Designing a minibinder against Acinetobacter baumannii TonB

The target is the energy transducer TonB from Acinetobacter baumannii.

Target sequence: PAMQQEYSKAQSTQVEHDDVVQVSSVDVLSFGGLDYDDRELKQQNRLVELRIRINEKGQPINIQLRQSSGIQSLDERVIQAARKSRFKPHKINGRAVTIVVDFPVQLKLNRGR

Starting binder: DEEIEALKKRLEKFGNVLGFPPELAKNIDKAEKLYERAKPYLTPDQAENFKDMIEYYKKRQQQ

Co-folded model of the target and the binder:
């Protein structure tokens, strides 16, 4: 359906418009809820890397899983949290543009206290 | 001082999220210096998370 078409389009044509800019990082205004139990981490900290296309309003419009945590249910929760997130619009010469950015999310064991 | 307070607020709000403000992601040396200045004012978890953020971007910079 439409979501799969957006995935394919973004993956294959990331520079189809000159207004799409790949950046190394983005400021986060809010990040969706991320809930997990330490047991789900199976005794290790995990990293999920997303590639997110973010429009001029700071809304994620496409999310690609670039590095899995190793556990599919955790990957899906991170993706869902990112869908609910908002980012600071990226501006070039005062004009907000669409960006693509790799966005790391770390899932950490609660024992680091 | 304003930099440290902004960092603490971000880590408190977004501890799991490793994305940096673009200014720090482009200048890892500045980020490392901020880490050393801020470390006494961060909780152990906050300090670890910021260090992990720095390491993530250092690795990507070496690519």
């Amino acid at each position: 359906p439409a979501m799969q078409q957006e995935y394919s389009k973004a993956q294959s044509t990331q520079v189809e418009h000159d207004d799409v800019v790949q950046v190394s990082s983005v400021d986060v205004l809010s990040f969706g809820g991320l809930d997990y139990d330490d047991r789900e981490l199976k005794q290790q900290n995990r990293l999920v890397e997303l590639r997110i296309r973010i429009n001029e309003k700071g809304q994620p419009i496409n999310i690609q899983l670039r590095q899995s945590s190793g556990i599919q249910s955790l990957d899906e929760r991170v993706i869902q949290a990112a869908r609910k997130s908002r980012f600071k619009p990226h501006k070039i010469n005062g004009r907000a543009v669409t960006i693509v950015v790799d966005f790391p999310v770390q899932l950490k064991l609660n024992r680091g206290r | 001082d304003e930099e440290i307070e902004a960092l603490k607020k971000r880590l408190e709000k977004f501890g799991n999220v490793l994305g940096f403000p673009p200014e720090l992601a482009k200048n890892i040396d500045k980020a490392e210096k901020l880490y050393e200045r801020a470390k006494p004012y961060l909780t152990p978890d906050q300090a670890e998370n910021f260090k992990d953020m720095i390491e993530y971007y250092k690795k990507r910079q070496q690519q």

Every structure and every change in binding described here is a computational prediction, not a laboratory observation.

Step 1. Binder Leu18, in a loop, makes a backbone hydrogen bond with target Pro104 and packs against Pro104 and Gln106. What does L18F do? Prediction: affinity is essentially unchanged, so the starting binder remains the parent sequence. Phe18 gives up those contacts and only grazes target Val28 and Phe103. Binder Met53 now packs against Pro104 and Gln106, which may offset the loss.

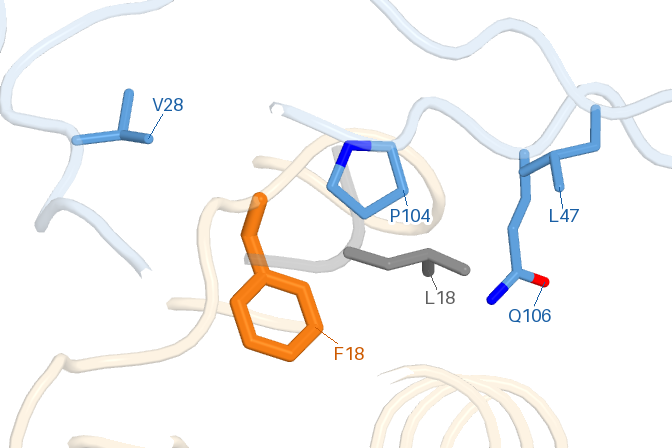
L18F near target Val28, Pro104 and Gln106, with the old side chain gray, the new one orange and target residues blue. The close-ups each come from a single predicted structure, whose polar contacts are dashed; the discussion ignores those that don't recur across predictions.

Step 2. Binder Arg10, in the first helix, forms a salt bridge with target Asp27, while Leu18 rests on target Pro104 and Gln106. What happens with R10N and L18V together? Prediction: the modelled interface holds about level, and neither edit is kept. Asn10 finds no lasting partner, and Val18 shifts to target Val105. Binder Met53 again covers Pro104 and Gln106, and binder Pro22 meets target Ser25, perhaps compensating.

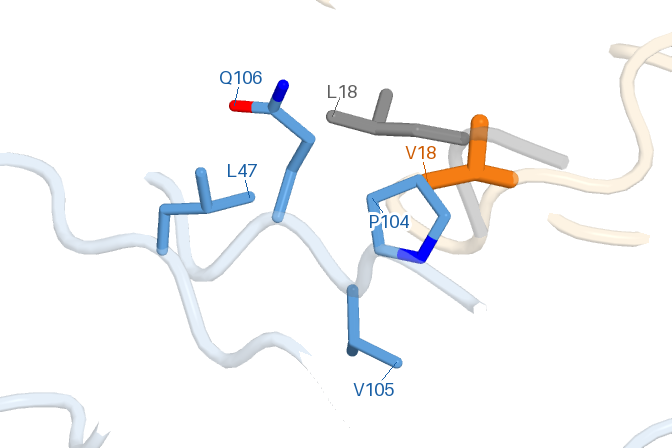
L18V beside target Pro104, Val105 and Gln106.

Step 3. In the binder, loop residue Gly19 only brushes target Phe103 and Pro104, and Asn49, in the fourth helix, leans on target Lys108. How do G19M and N49D fare? Prediction: affinity rises, and this design becomes the parent sequence. Met19 packs against target Ser25, Val26 and Phe103, while Asp49 forms salt bridges with Lys108 and Arg111. Added nonpolar packing and matched charges could each help, though this step cannot separate them. The gain comes despite binder Arg10 losing its bridge to target Asp27.

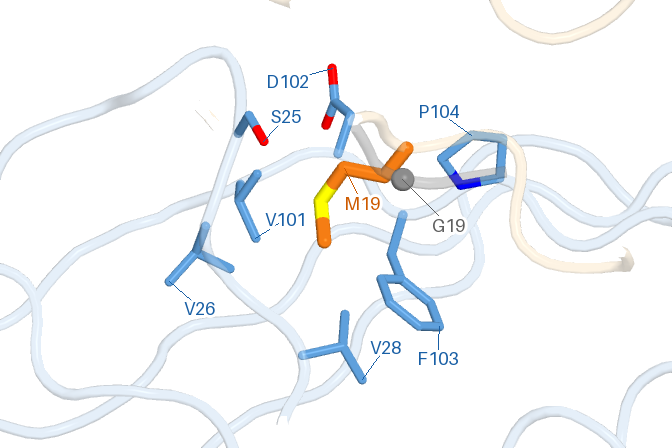
G19M among target Ser25, Val26, Val101 and Phe103.

Step 4. Binder Leu18 still lies on target Pro104 and Gln106, and Asp52, in the fourth helix, hydrogen-bonds to Gln106 and pairs with target Lys108. What comes of L18F with D52E? Prediction: the pair underperforms in silico and is dropped. Phe18 keeps leucine's contacts this time. The longer Glu52 retains the salt bridge but loses the hydrogen bond, a plausible cost. However, L18F was neutral only in the earlier parent sequence, so either edit could be responsible.

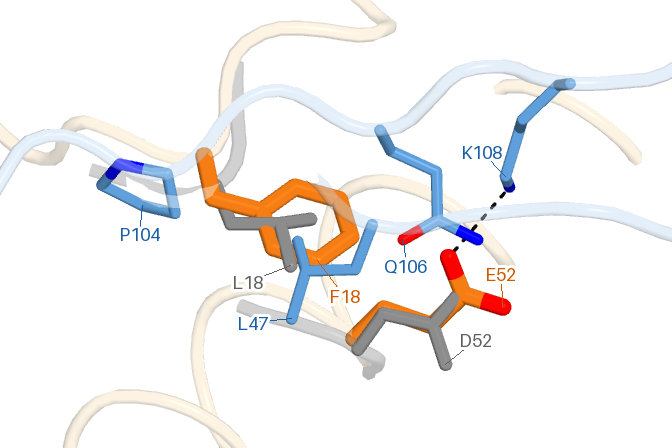
L18F and D52E with target Pro104, Gln106 and Lys108.

Step 5. Binder Asp49 pairs with the positive charges of target Lys108 and Arg111. What is the effect of D49L? Prediction: the design binds more weakly in the model and is set aside. Leu49 makes only glancing contact with target Gln106, and nearby binder Asp45 also loses hold of Arg111. Leucine resembles aspartate in shape but is uncharged, which suggests that this site rewards the negative charge.

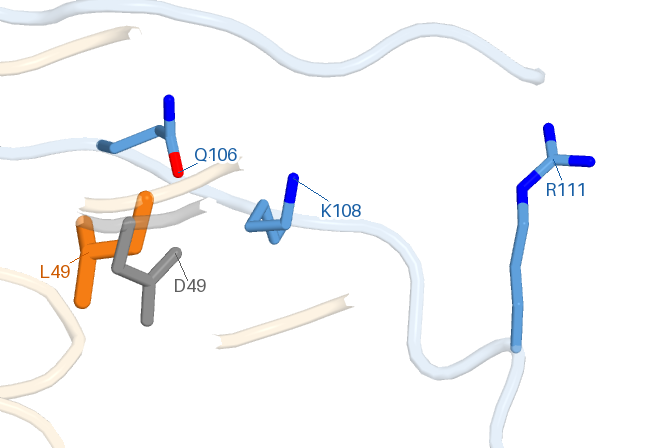
D49L near target Gln106, Lys108 and Arg111.

Step 6. Binder Val17, in the loop, packs against target Phe31 and Phe103, while Asp49 bridges to target Lys108 and Arg111. Where do V17S and D49Y lead? Prediction: affinity falls sharply, and the parent sequence stands. Ser17 hardly reaches target Gln106, and Tyr49 packs on that residue in place of the salt bridges. The binder shifts position, pulling its Phe14 off target Val28 and Phe31. Losing a nonpolar anchor and a charged one together probably explains the size of the drop.

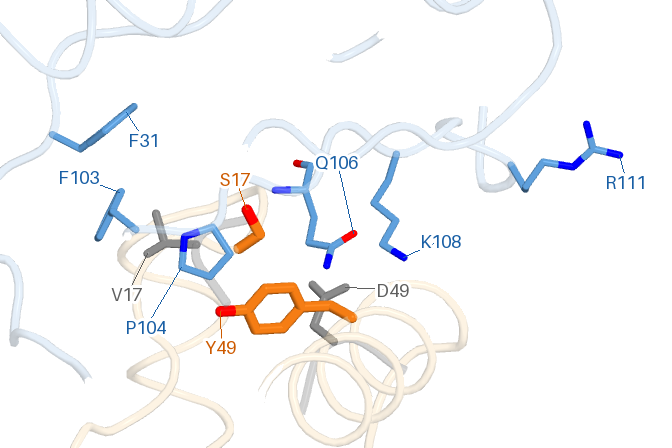
V17S and D49Y with target Phe31, Phe103, Gln106, Lys108 and Arg111.

Step 7. Binder Leu18 holds target Pro104 and Gln106, and its neighbor Met19 touches target Ser25, Val26 and Phe103. How does the loop respond to L18Y and M19L? Prediction: the modelled interface deteriorates badly, so both edits are discarded. Tyr18 packs against and hydrogen-bonds to Gln106 but loses Pro104, backbone bond included. Leu19 keeps Phe103 and trades Ser25 and Val26 for target Val28. The bulky ring and branched side chain may together seat the loop less well.

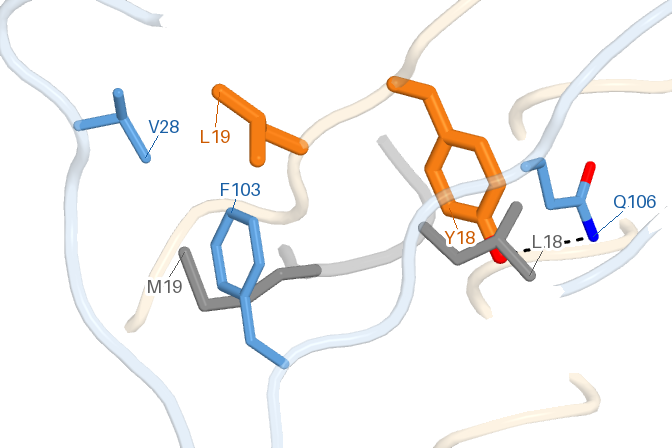
L18Y and M19L near target Val28, Phe103 and Gln106, with the old binder overlaid on the new pose.

Step 8. What does L18Y do alone, replacing the binder leucine that sits on target Pro104 and Gln106? Prediction: the edit impairs binding and is not kept. Tyr18 makes no stable contact with the target, and binder Asp52 loses its hydrogen bond to Gln106. Tyrosine seems to fit less reliably than leucine. The decline is smaller than in step 7, suggesting that M19L added a cost of its own there.

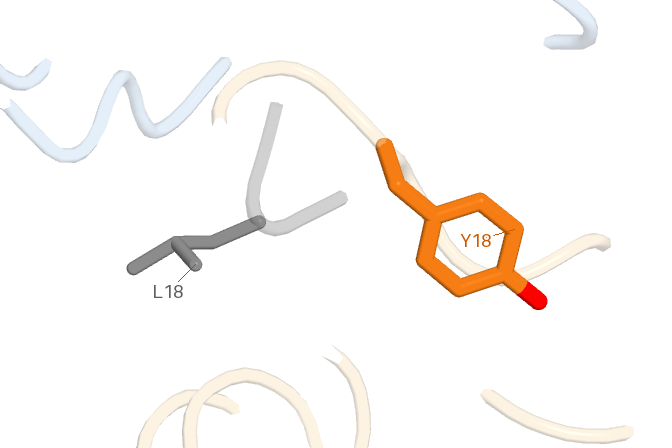
L18Y with the old binder overlaid on the new pose and no target residue close enough to draw.

Step 9. Binder Arg10 now only skims target Val28, while Leu18 lies against target Pro104 and Gln106. What follows from R10K and L18K? Prediction: affinity falls, and the parent sequence is retained. Lys10 has no steady partner, whereas Lys18 preserves leucine's contacts and adds a hydrogen bond to Gln106. Elsewhere, binder Asp49 loses target Arg111 and binder Asp52 loses Gln106. A new positive charge may disturb this acidic cluster, but the edits' effects are not separated.

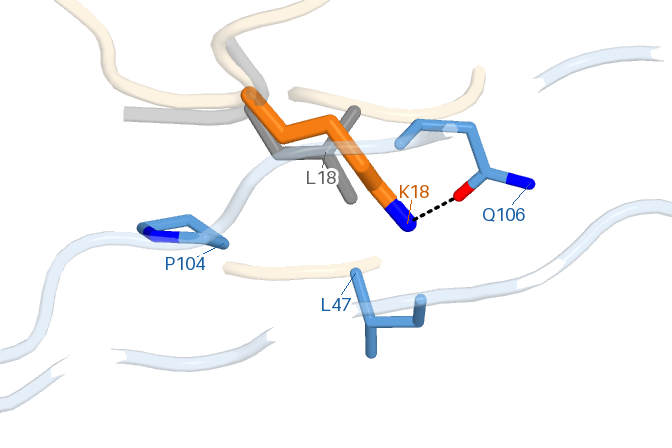
L18K beside target Leu47, Pro104 and Gln106.

Step 10. Binder Leu18 covers target Pro104 and Gln106, and Asp49 engages target Lys108 and Arg111. What results from L18A with D49E? Prediction: this variant binds more weakly in the model and goes no further. Ala18 stays bonded to Pro104 and packed against it, but no longer reaches Gln106. Glu49 keeps the negative charge yet forms no lasting contact. Side-chain length may therefore matter at position 49, although the smaller alanine could also contribute.

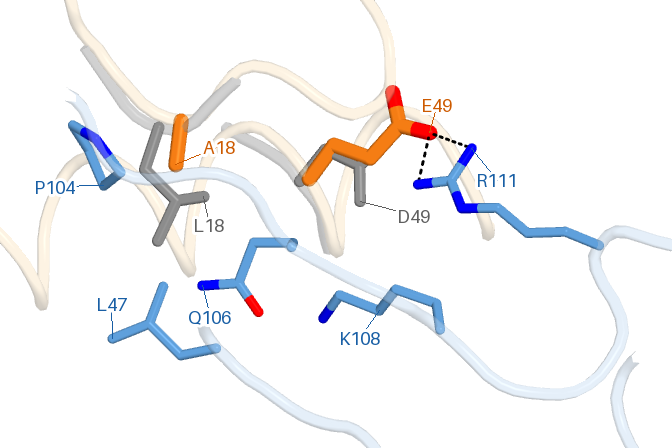
L18A and D49E with target Pro104, Gln106, Lys108 and Arg111.

Step 11. Binder Met19 nestles against target Ser25, Val26 and Phe103. What does M19K change? Prediction: the modelled interface deteriorates, so methionine stays. Lys19 only grazes target Val28, and neighboring binder Leu18 comes away from target Pro104 and Gln106. Lysine is long and flexible like methionine, but its charged tip probably suits this largely nonpolar patch poorly.

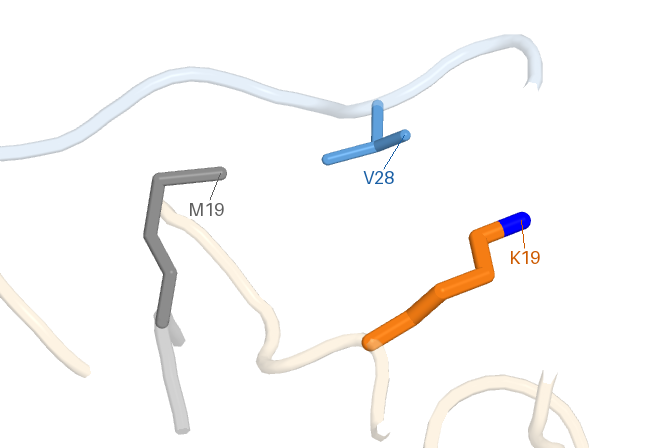
M19K near target Val28, with the old binder overlaid on the new pose.

Step 12. Binder Asp45, in the fourth helix, packs against target Arg111 and forms a salt bridge with it. How does D45E compare? Prediction: affinity stays about the same, and the edit is not adopted. Glu45 keeps the packing without the salt bridge. That bridge may be dispensable because binder Glu48 and Asp49 also pair with Arg111.

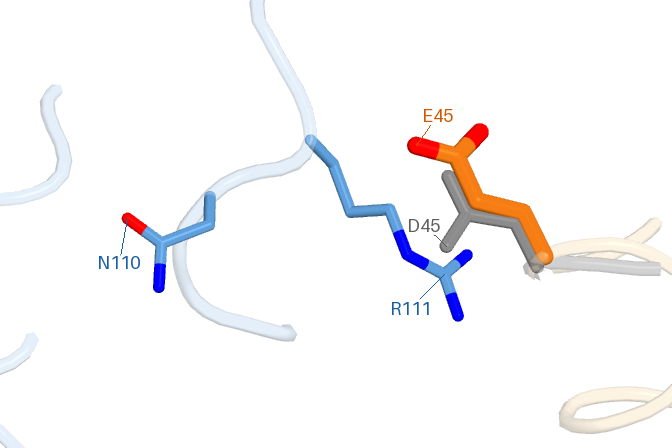
D45E beside target Asn110 and Arg111.

Step 13. Binder Leu18 contacts target Pro104 and Gln106, and Phe20, in the same loop, hydrogen-bonds through its backbone to target Ser25. What about L18Y with F20W? Prediction: the combination underperforms in silico and is left behind. Tyr18 keeps leucine's contacts here and adds a hydrogen bond to Gln106, while Trp20 preserves the backbone bond. Binder Pro22, however, lifts off target Ser25, Val26 and Asp27. Extra bulk may distort the loop, but L18Y alone also lowered predicted affinity, so tryptophan's share is unclear.

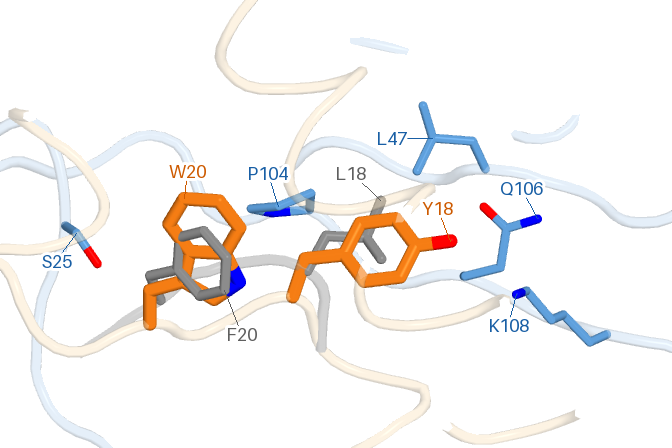
L18Y and F20W with target Ser25, Pro104 and Gln106.

Step 14. In the binder's fourth helix, Glu48 pairs with target Lys108 and Arg111. Binder Arg60 bridges to target Glu49 and Asp102, with target Arg51 and Arg66 nearby. What do E48R and R60H bring? Prediction: affinity falls steeply, and both are rejected. Arg48 places a positive charge next to Arg111, while the shorter, mostly neutral His60 scarcely touches target Glu49. Charge pairing is lost at each site, and either or both could drive the decline.

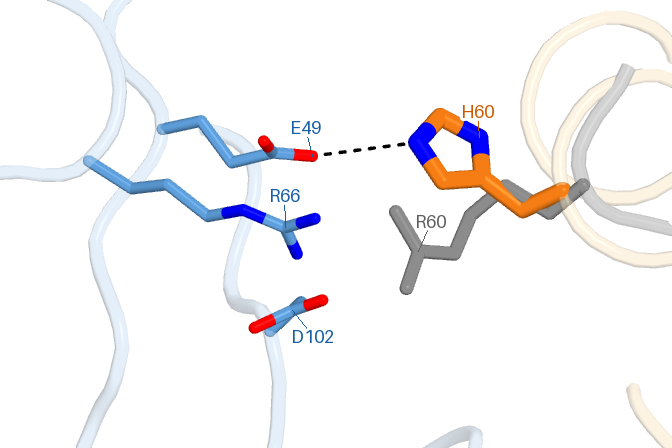
R60H near target Glu49, Arg66 and Asp102.

Step 15. Binder Phe20 meets the target through a backbone hydrogen bond to Ser25. How does F20L perform? Prediction: the modelled interface improves greatly, making this the new parent sequence. Leu20 makes the same bond, so the contacts do not explain the gain. One possibility is that the smaller side chain lets the loop settle better against the rest of the binder.

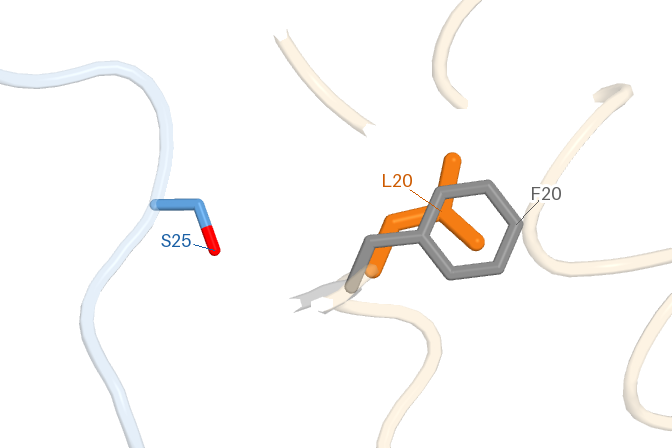
F20L beside target Ser25.

Step 16. Binder Asp49 still forms salt bridges with target Lys108 and Arg111. What happens with D49A? Prediction: binding is strongly impaired, and aspartate is retained. Ala49 makes only faint contact with Lys108, and binder Asp45 and Glu48 lose their bridges to Arg111 too. Together with the other substitutions here, this suggests that aspartate has the charge and reach to organize the whole cluster.

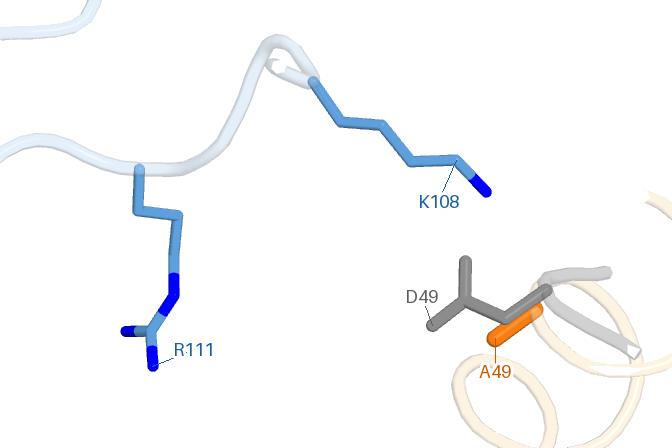
D49A near target Lys108 and Arg111.

Step 17. Binder Val17 packs against target Phe31 and Phe103, and Arg60 pairs with target Glu49 and Asp102. What is the result of V17L with R60K? Prediction: the design binds more tightly in the model and becomes the parent sequence. Leu17 keeps Phe103 and Lys60 keeps the Asp102 bridge, while their other contacts lapse. Binder Met19 gains target Val101, and binder Asn16 adds a hydrogen bond to the backbone of target Gln106. A better-seated loop may be the reason, but neither edit can be credited alone.

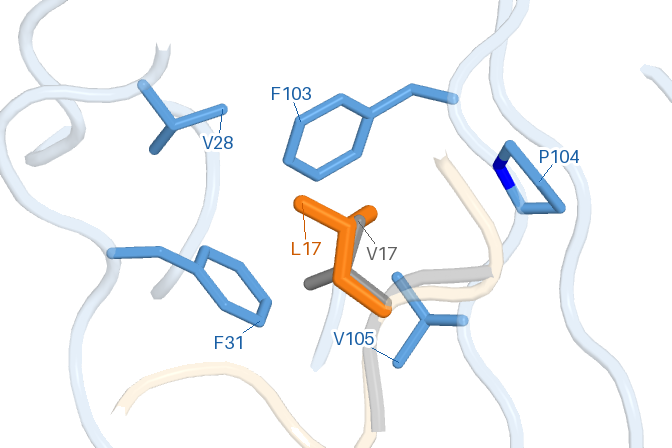
V17L among target Val28, Phe31 and Phe103.

The best design overall carries V17L, G19M, F20L, N49D and R60K. It is predicted to bind far more tightly than the starting binder, with a confidently modelled interface.

Final binder: DEEIEALKKRLEKFGNLLMLPPELAKNIDKAEKLYERAKPYLTPDQAEDFKDMIEYYKKKQQQ

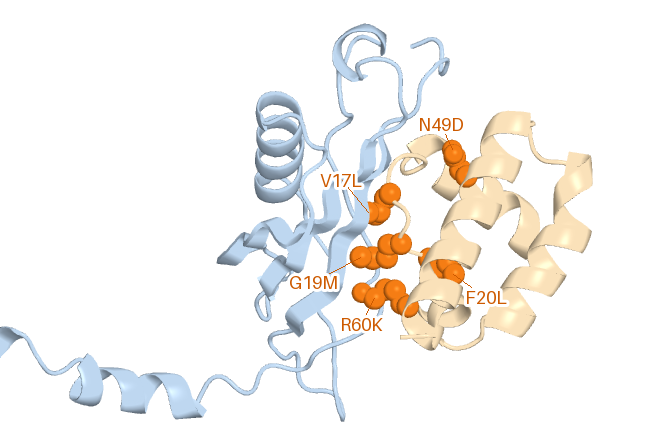
The final complex, with the target pale blue, the binder pale orange and side chains that differ from the start shown as orange spheres.

Against TonB, the predictions favor a binder loop laid along the target's strand, with backbone hydrogen bonds from binder Asn16 to target Gln106 and binder Leu18 to target Pro104. Nonpolar side chains support it: binder Phe14 on target Val28 and Phe31, binder Leu17 on target Phe103, and binder Met19 reaching target Ser25, Val26, Val101 and Phe103. Nothing tried at binder position 18 beats leucine, and at position 20 leucine is strongly preferred to phenylalanine, for reasons the contacts leave open.

The predictions also favor an acidic helix face opposite target Lys108 and Arg111, centered on binder Asp49 and supported by Glu48 and Asp52, with either acid tolerated at position 45. Binder position 60 appears to suit a long, positive side chain facing target Asp102. The clearest things to avoid are tyrosine at binder position 18, lysine at 19 and an uncharged residue at 49. Serine at 17, glutamate at 49 or 52, arginine at 48 and histidine at 60 also look unfavorable, though each was tried only alongside another edit.